The binder covers a patch of β-strands and an adjoining loop on a carbohydrate-binding module family 20 domain-containing protein from an unclassified Nocardiopsis. The strands offer aromatic, polar and charged side chains, while the loop is rich in serine and threonine.

Target sequence: MTWGSSDDGGSTCTTVATEFNVQAETHYGQEVYVVGSIPELGSWDPASGLRLSTNETSYPWWGGSTGLPVGTEFEYKYVKIDGSGNVVWQEGDNRVATAEDSGGDCTQAFTDHWS

The starting binder, a 69-residue helical miniprotein: SKKKKEEEDDNGNRTSNKAQVEWMKRKIEKAIKEEGMTIEEVREKFQKTFVSRRMREIFEEVIRELRAR

The two are predicted to dock like this:
């Protein structure tokens, strides 16, 4: 067998930094989270989801990352949560993903839209 | 949508990478044309301010393209 894969990023990672980027417009007081099937994403509990951040420069893009074992398969969705705890789920099917070193430097990034 | 066509494109993941690049270009052009900033001032203001690594990578790519002109 050969190193036929041209990507040769070289790293054999045990953990990949999986970054989530989503374009989402929010009302004042809302923040965006990633909620998903694995503990790092709250095991589908919005209160335990991965909190994303934005700022004046990045808005309406929200971003955040978490370390996942390479090979982890998971599902996720985005939610908006306001200061009163009201949760709005992104509509549609769950997104399906696998943690993998697609960047070649133990990183991975998703770019999504709220719709 | 794990192994979709978007992953095969240079723009990479999902469907939205081109939109993020275009948004970034408009943001930088606005800073230069409407706010009168030099490219160096734009880098100093924005380089570390974006909340994600992906956005910072796109930012540097756009800056590189502008300097090549």
């Amino acid at each position: 067998m050969t190193w036929g894969s041209s990507d040769d990023g070289g790293s054999t990672c045990t953990t990949v930094a999986t970054e989530f980027n989503v374009q989402a417009e929010t009302h004042y007081g809302q923040e965006v989270y990633v909620v998903g099937s694995i503990p790092e994403l709250g095991s589908w509990d919005p209160a335990s989801g991965l909190r994303l951040s934005t700022n004046e420069t990045s808005y309406p893009w929200w971003g955040g990352s978490t370390g996942l074992p390479v090979g982890t398969e998971f599902e996720y969705k985005y939610v908006k949560i306001d200061g009163s705890g009201n949760v709005v789920w992104q509509e549609g099917d769950n997104r399906v993903a696998t943690a993998e070193d697609s960047g070649g430097d133990c990183t991975q990034a998703f770019t999504d839209h709220w719709s | 949508s794990k192994k979709k066509k978007e992953e095969e494109d240079d723009n990479g993941n999902r469907t939205s990478n081109k939109a993020q690049v275009e948004w970034m270009k408009r943001k930088i052009e606005k800073a230069i044309k409407e706010e009168g900033m030099t490219i160096e001032e734009v880098r100093e203001k924005f380089q570390k301010t974006f909340v994600s690594r992906r956005m910072r990578e796109i930012f540097e790519e756009v800056i590189r393209e502008l300097r090549a002109r």

All structures and binding effects here are computed, and none has been tested by experiment. Each design makes one replacement in the baseline, the best binder so far.

Problem: Binder F46, in helix 2, packs against T57 in the target's loop. Were the binder to carry F46M, how would it fare against the baseline?

Solution: Likely far worse. The model cannot place this design on the target with confidence. A flexible methionine may fail to replace the ring's broad surface, either against T57 or within the binder.

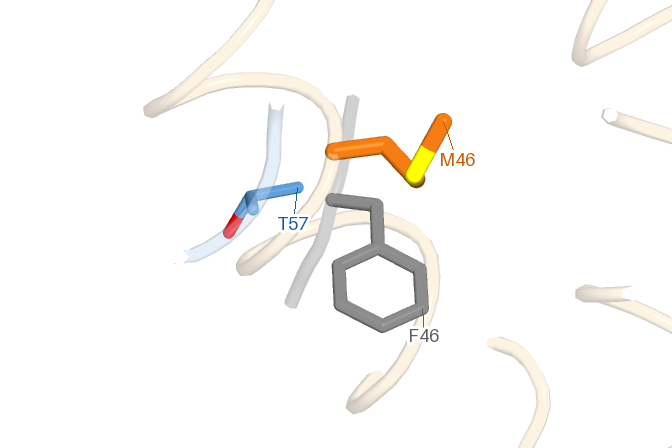
F46M overlaid on the baseline pose near target T57, with the old side chain gray, the new one orange and the target's residues blue. Throughout, dashed lines are the polar contacts of just the one model drawn; the text counts only contacts that most of the models share.

Problem: Binder V51, in the loop between helices 2 and 3, packs against target S53, T54, N55 and S58, and its backbone hydrogen-bonds to S58. Is V51S a good idea or a bad one?

Solution: A bad idea, as predicted binding drops sharply and no reliable pose emerges. Serine is smaller and polar, and probably leaves the space against the target's loop underfilled.

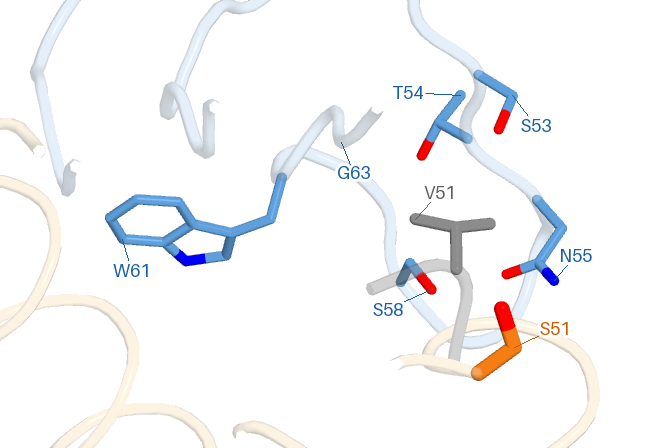
V51S overlaid on the baseline pose, with target S53, T54, N55 and S58.

Problem: Does V51T, at that same contact with target S53, T54, N55 and S58, improve the fit?

Solution: No, modeled binding is much worse, and the pose is uncertain. Threonine keeps valine's branched shape but trades a methyl for a hydroxyl. This suggests that the spot needs a nonpolar group despite its polar neighbors.

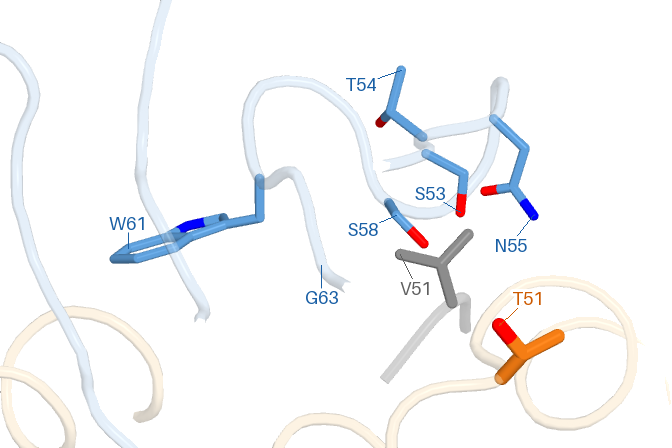
V51T overlaid on the baseline pose, with target S53, T54, N55 and S58.

Problem: Binder M55, in helix 3, rests on target S58 and W61. How would a binder with M55L compare with the baseline?

Solution: Likely on par, so the baseline stays. Leucine keeps the W61 contact but loses S58, while binder Q20 gains packing on target T111. Covering the tryptophan with a nonpolar side chain may be what counts here.

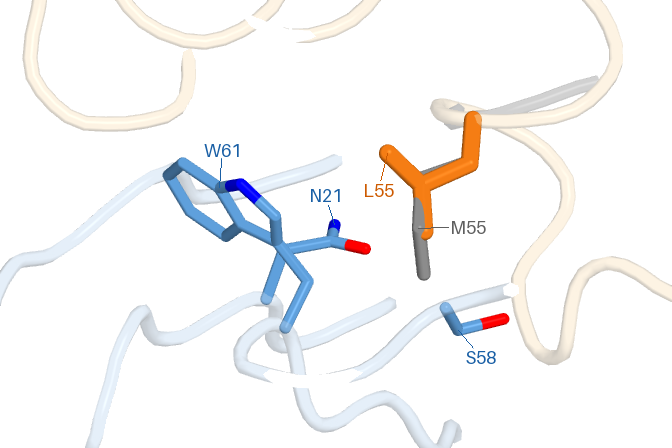
M55L beside target N21, S58 and W61.

Problem: Binder R14, in the loop before helix 1, hydrogen-bonds to target Y76 but lies near the like charge of target R95. Is R14P a good move or a bad one?

Solution: A bad one, with far poorer predicted binding and no dependable placement. Proline removes the possible repulsion, but it also cannot make arginine's hydrogen bond and restricts the backbone. Either cost could be responsible.

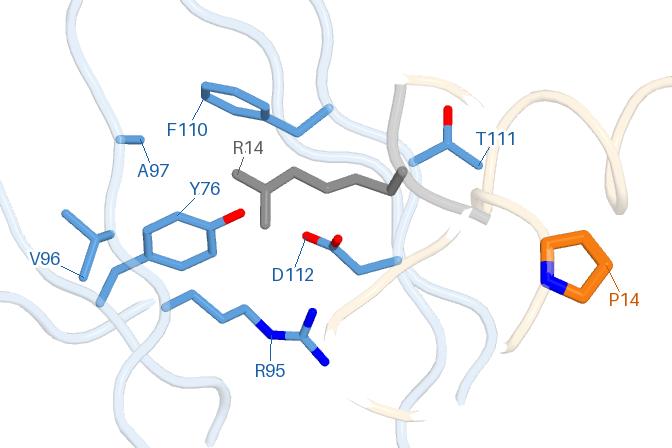
R14P overlaid on the baseline pose, with target Y76, R95 and F110.

Problem: Binder V51 lies against target S53, T54, N55 and S58. Does V51L make the surfaces more complementary?

Solution: No, computed binding worsens greatly, and the model settles on no convincing complex. Leucine is nonpolar but longer, and branches farther from the backbone. Together with serine and threonine, it suggests that both shape and nonpolar character matter here.

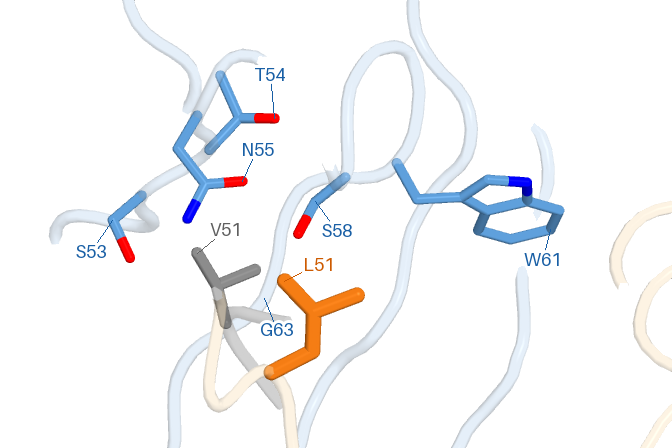
V51L overlaid on the baseline pose, with target S53, T54, N55 and S58.

Problem: Binder T49, at the end of helix 2, packs on target T57 and makes a backbone hydrogen bond to target N55. How would T49E fare?

Solution: Likely better, and this design becomes the baseline. Glutamate keeps both contacts and adds a hydrogen bond to T57, plausibly because its longer side chain reaches a polar partner. Elsewhere, binder W23 picks up target P60 and binder R53 hydrogen-bonds to target T107, so the gain may be spread out.

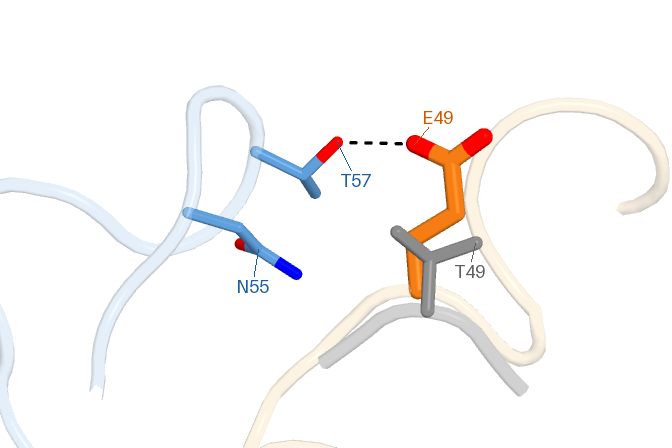
T49E beside target N55 and T57.

Problem: Binder W23, in helix 1, lies across target S58, P60 and W61. Is W23H a good idea or a bad one?

Solution: A bad idea: expected binding falls steeply, with no trustworthy pose. Histidine is aromatic, but smaller and more polar, and probably cannot cover the proline and tryptophan as the indole ring does.

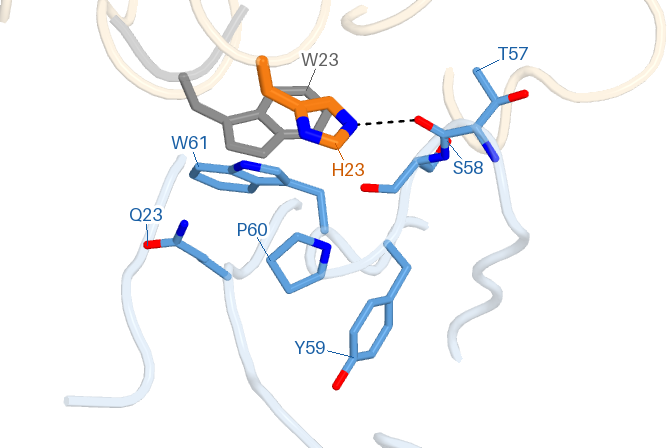
W23H with target S58, P60 and W61.

Problem: With E49 now in the binder, V51 still touches target S53, T54, N55 and S58. Does V51T improve the fit in this setting?

Solution: No, predicted binding is again far worse and the placement unresolved. The nearby glutamate does not appear to make a hydroxyl any more welcome here.

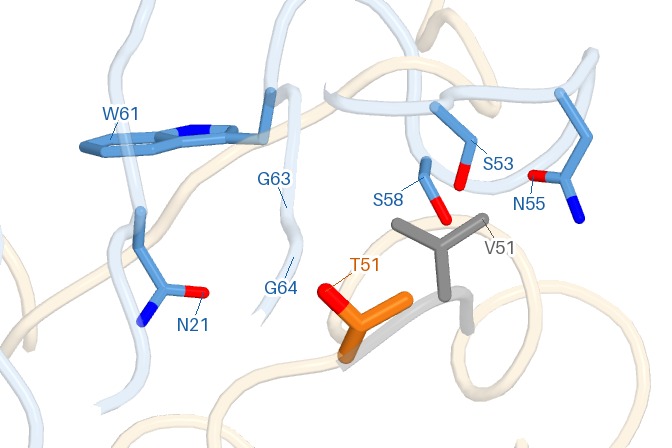
V51T overlaid on the baseline pose, with target S53, N55, S58 and W61.

Problem: Binder Q20, in helix 1, packs against target W61 and T111. How would a binder carrying Q20M compare?

Solution: Likely better, so M20 joins E49 in the baseline. Methionine keeps both contacts and also reaches target N21, while binder A19 gains packing on target H113. A side chain of similar length without the polar amide probably suits the tryptophan's surface better.

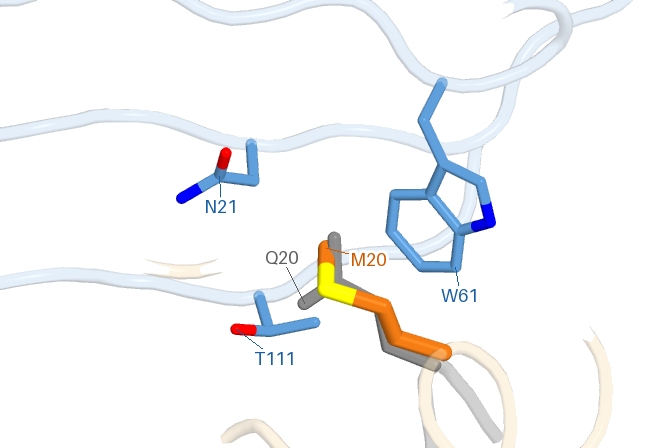
Q20M among target N21, W61 and T111.

Problem: Binder F50, in the loop after helix 2, packs on target T57. Would F50L help or hurt?

Solution: Neither, really. Predicted binding holds steady, and F50 stays. Leucine packs on target T57 and S58, and binder K27 gains a hydrogen bond to the backbone of target E56. These gains may be offset as binder M20, V51 and M55 lose packing on target T111, N55 and S58, respectively.

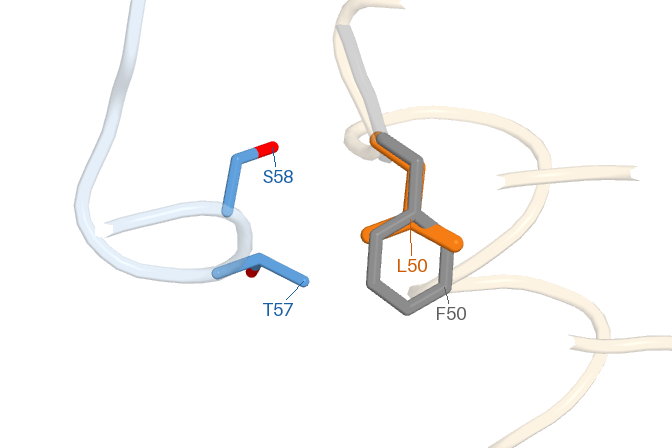
F50L beside target T57 and S58.

Problem: Does F50M, in place of the ring that rests on target T57, improve complementarity?

Solution: No, modeled binding worsens. Methionine only grazes T57 and S58. Binder E49 gains a backbone hydrogen bond to S58, but binder A19 and V51 lose their packing on target H113 and N55. A slender, flexible chain seems to fill this spot less well than a ring or a branched one.

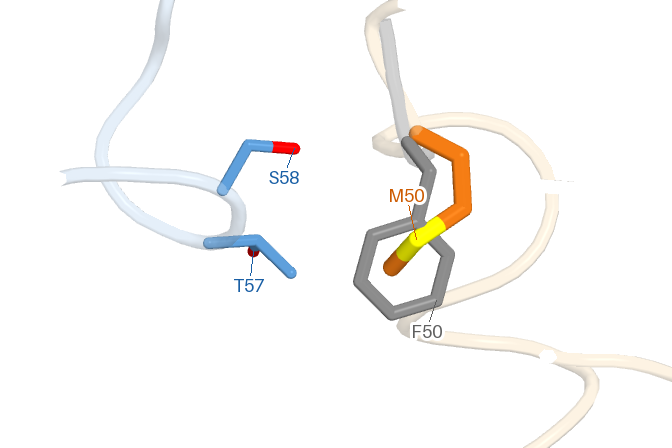
F50M beside target T57 and S58.

Problem: Binder W23 spans target S58, P60 and W61. Were it replaced as W23M, how would the design fare?

Solution: Likely worse. Methionine retains only W61. Binder F50 and M55 gain contacts with target S58 and W62, but binder A19 loses target H113, and binder M20 loses target N21 and T111. As with histidine, the indole's breadth appears to be missed.

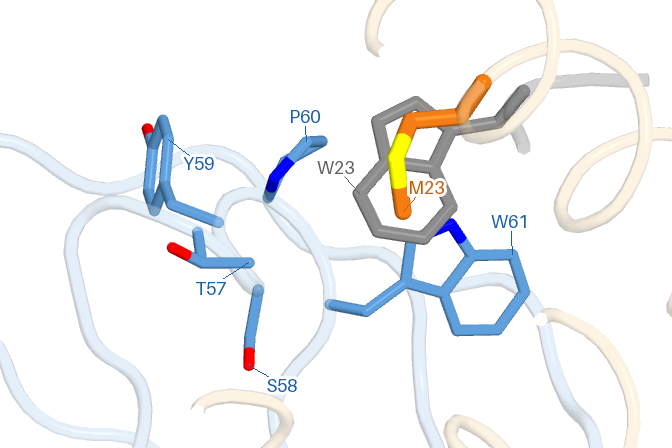
W23M with target S58, P60 and W61.

Problem: At the contact between binder F50 and target T57, is F50W a good idea or a bad one?

Solution: Neither, as computed binding is about the same and the baseline stands. Tryptophan packs on T57 and S58, while binder V51 loses target N55. There seems to be room for a larger ring, but no net reward.

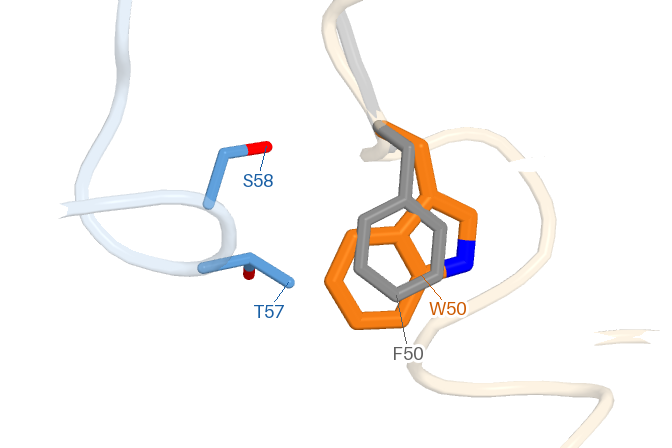
F50W beside target T57 and S58.

Problem: Binder R53, in helix 3, forms a salt bridge with target D105 and a backbone hydrogen bond to target E19. Does R53W improve the fit?

Solution: No, predicted binding is essentially unchanged, and R53 stays. Tryptophan gives up the salt bridge, keeps the backbone bond and packs on E19. The new packing may compensate, or the salt bridge may contribute little.

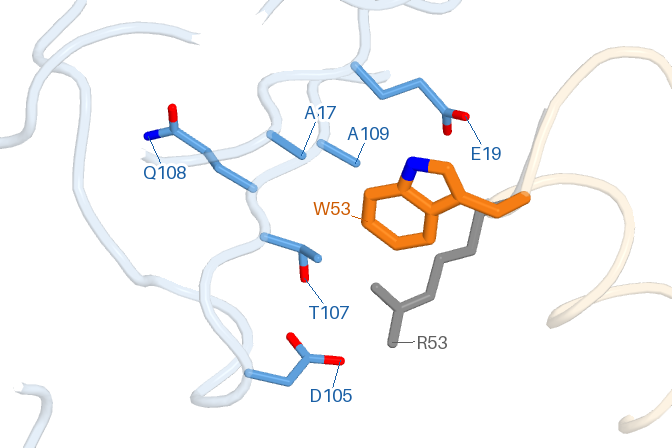
R53W near target E19, D105 and T107.

Problem: Binder M20 packs on target N21, W61 and T111. How would M20S fare against the baseline?

Solution: Likely worse. Serine touches only W61, and the pose shifts. Binder S16 gains contacts with target T111, and binder F50 with target S58. However, binder A19 and M55 lose packing on target H113 and S58, and binder R54 loses its hydrogen bond to T111. Serine is probably too short and polar to fill methionine's place.

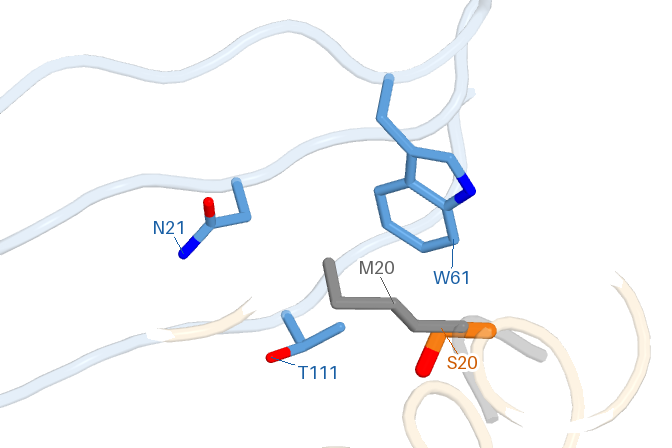
M20S among target N21, W61 and T111.

The best design overall carries T49E and Q20M. It is predicted to bind far better than the starting binder, with a confidently modeled interface.

Final sequence: SKKKKEEEDDNGNRTSNKAMVEWMKRKIEKAIKEEGMTIEEVREKFQKEFVSRRMREIFEEVIRELRAR

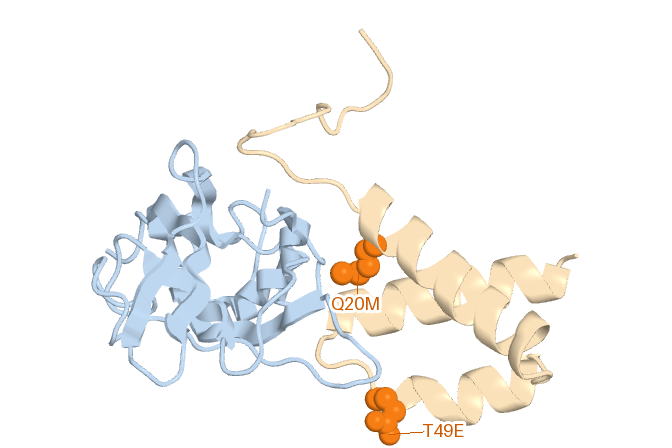
The whole final complex, with the target pale blue, the binder pale orange and the replaced side chains, M20 and E49, as orange spheres.

The predictions favor nonpolar cover for target W61 and its neighbors: a broad tryptophan at binder position 23, a long methionine at 20, and methionine or leucine at 55. Smaller side chains at 20 and 23 are disfavored.

Against the target's loop from S53 to S58, they favor valine at binder position 51 over serine, threonine or leucine. Around target T57, they prefer phenylalanine at binder position 46 and accept phenylalanine, leucine or tryptophan at 50, with methionine disfavored at both. Glutamate is preferred at 49, although its added hydrogen bond to T57 is absent from the final model, leaving the reason uncertain.

On the strands, the backbones of binder R53 and R54 hydrogen-bond to target E19, and position 53 accepts arginine or tryptophan. The modeled results also argue against proline at binder position 14, in the loop leading into the contacts with target T111.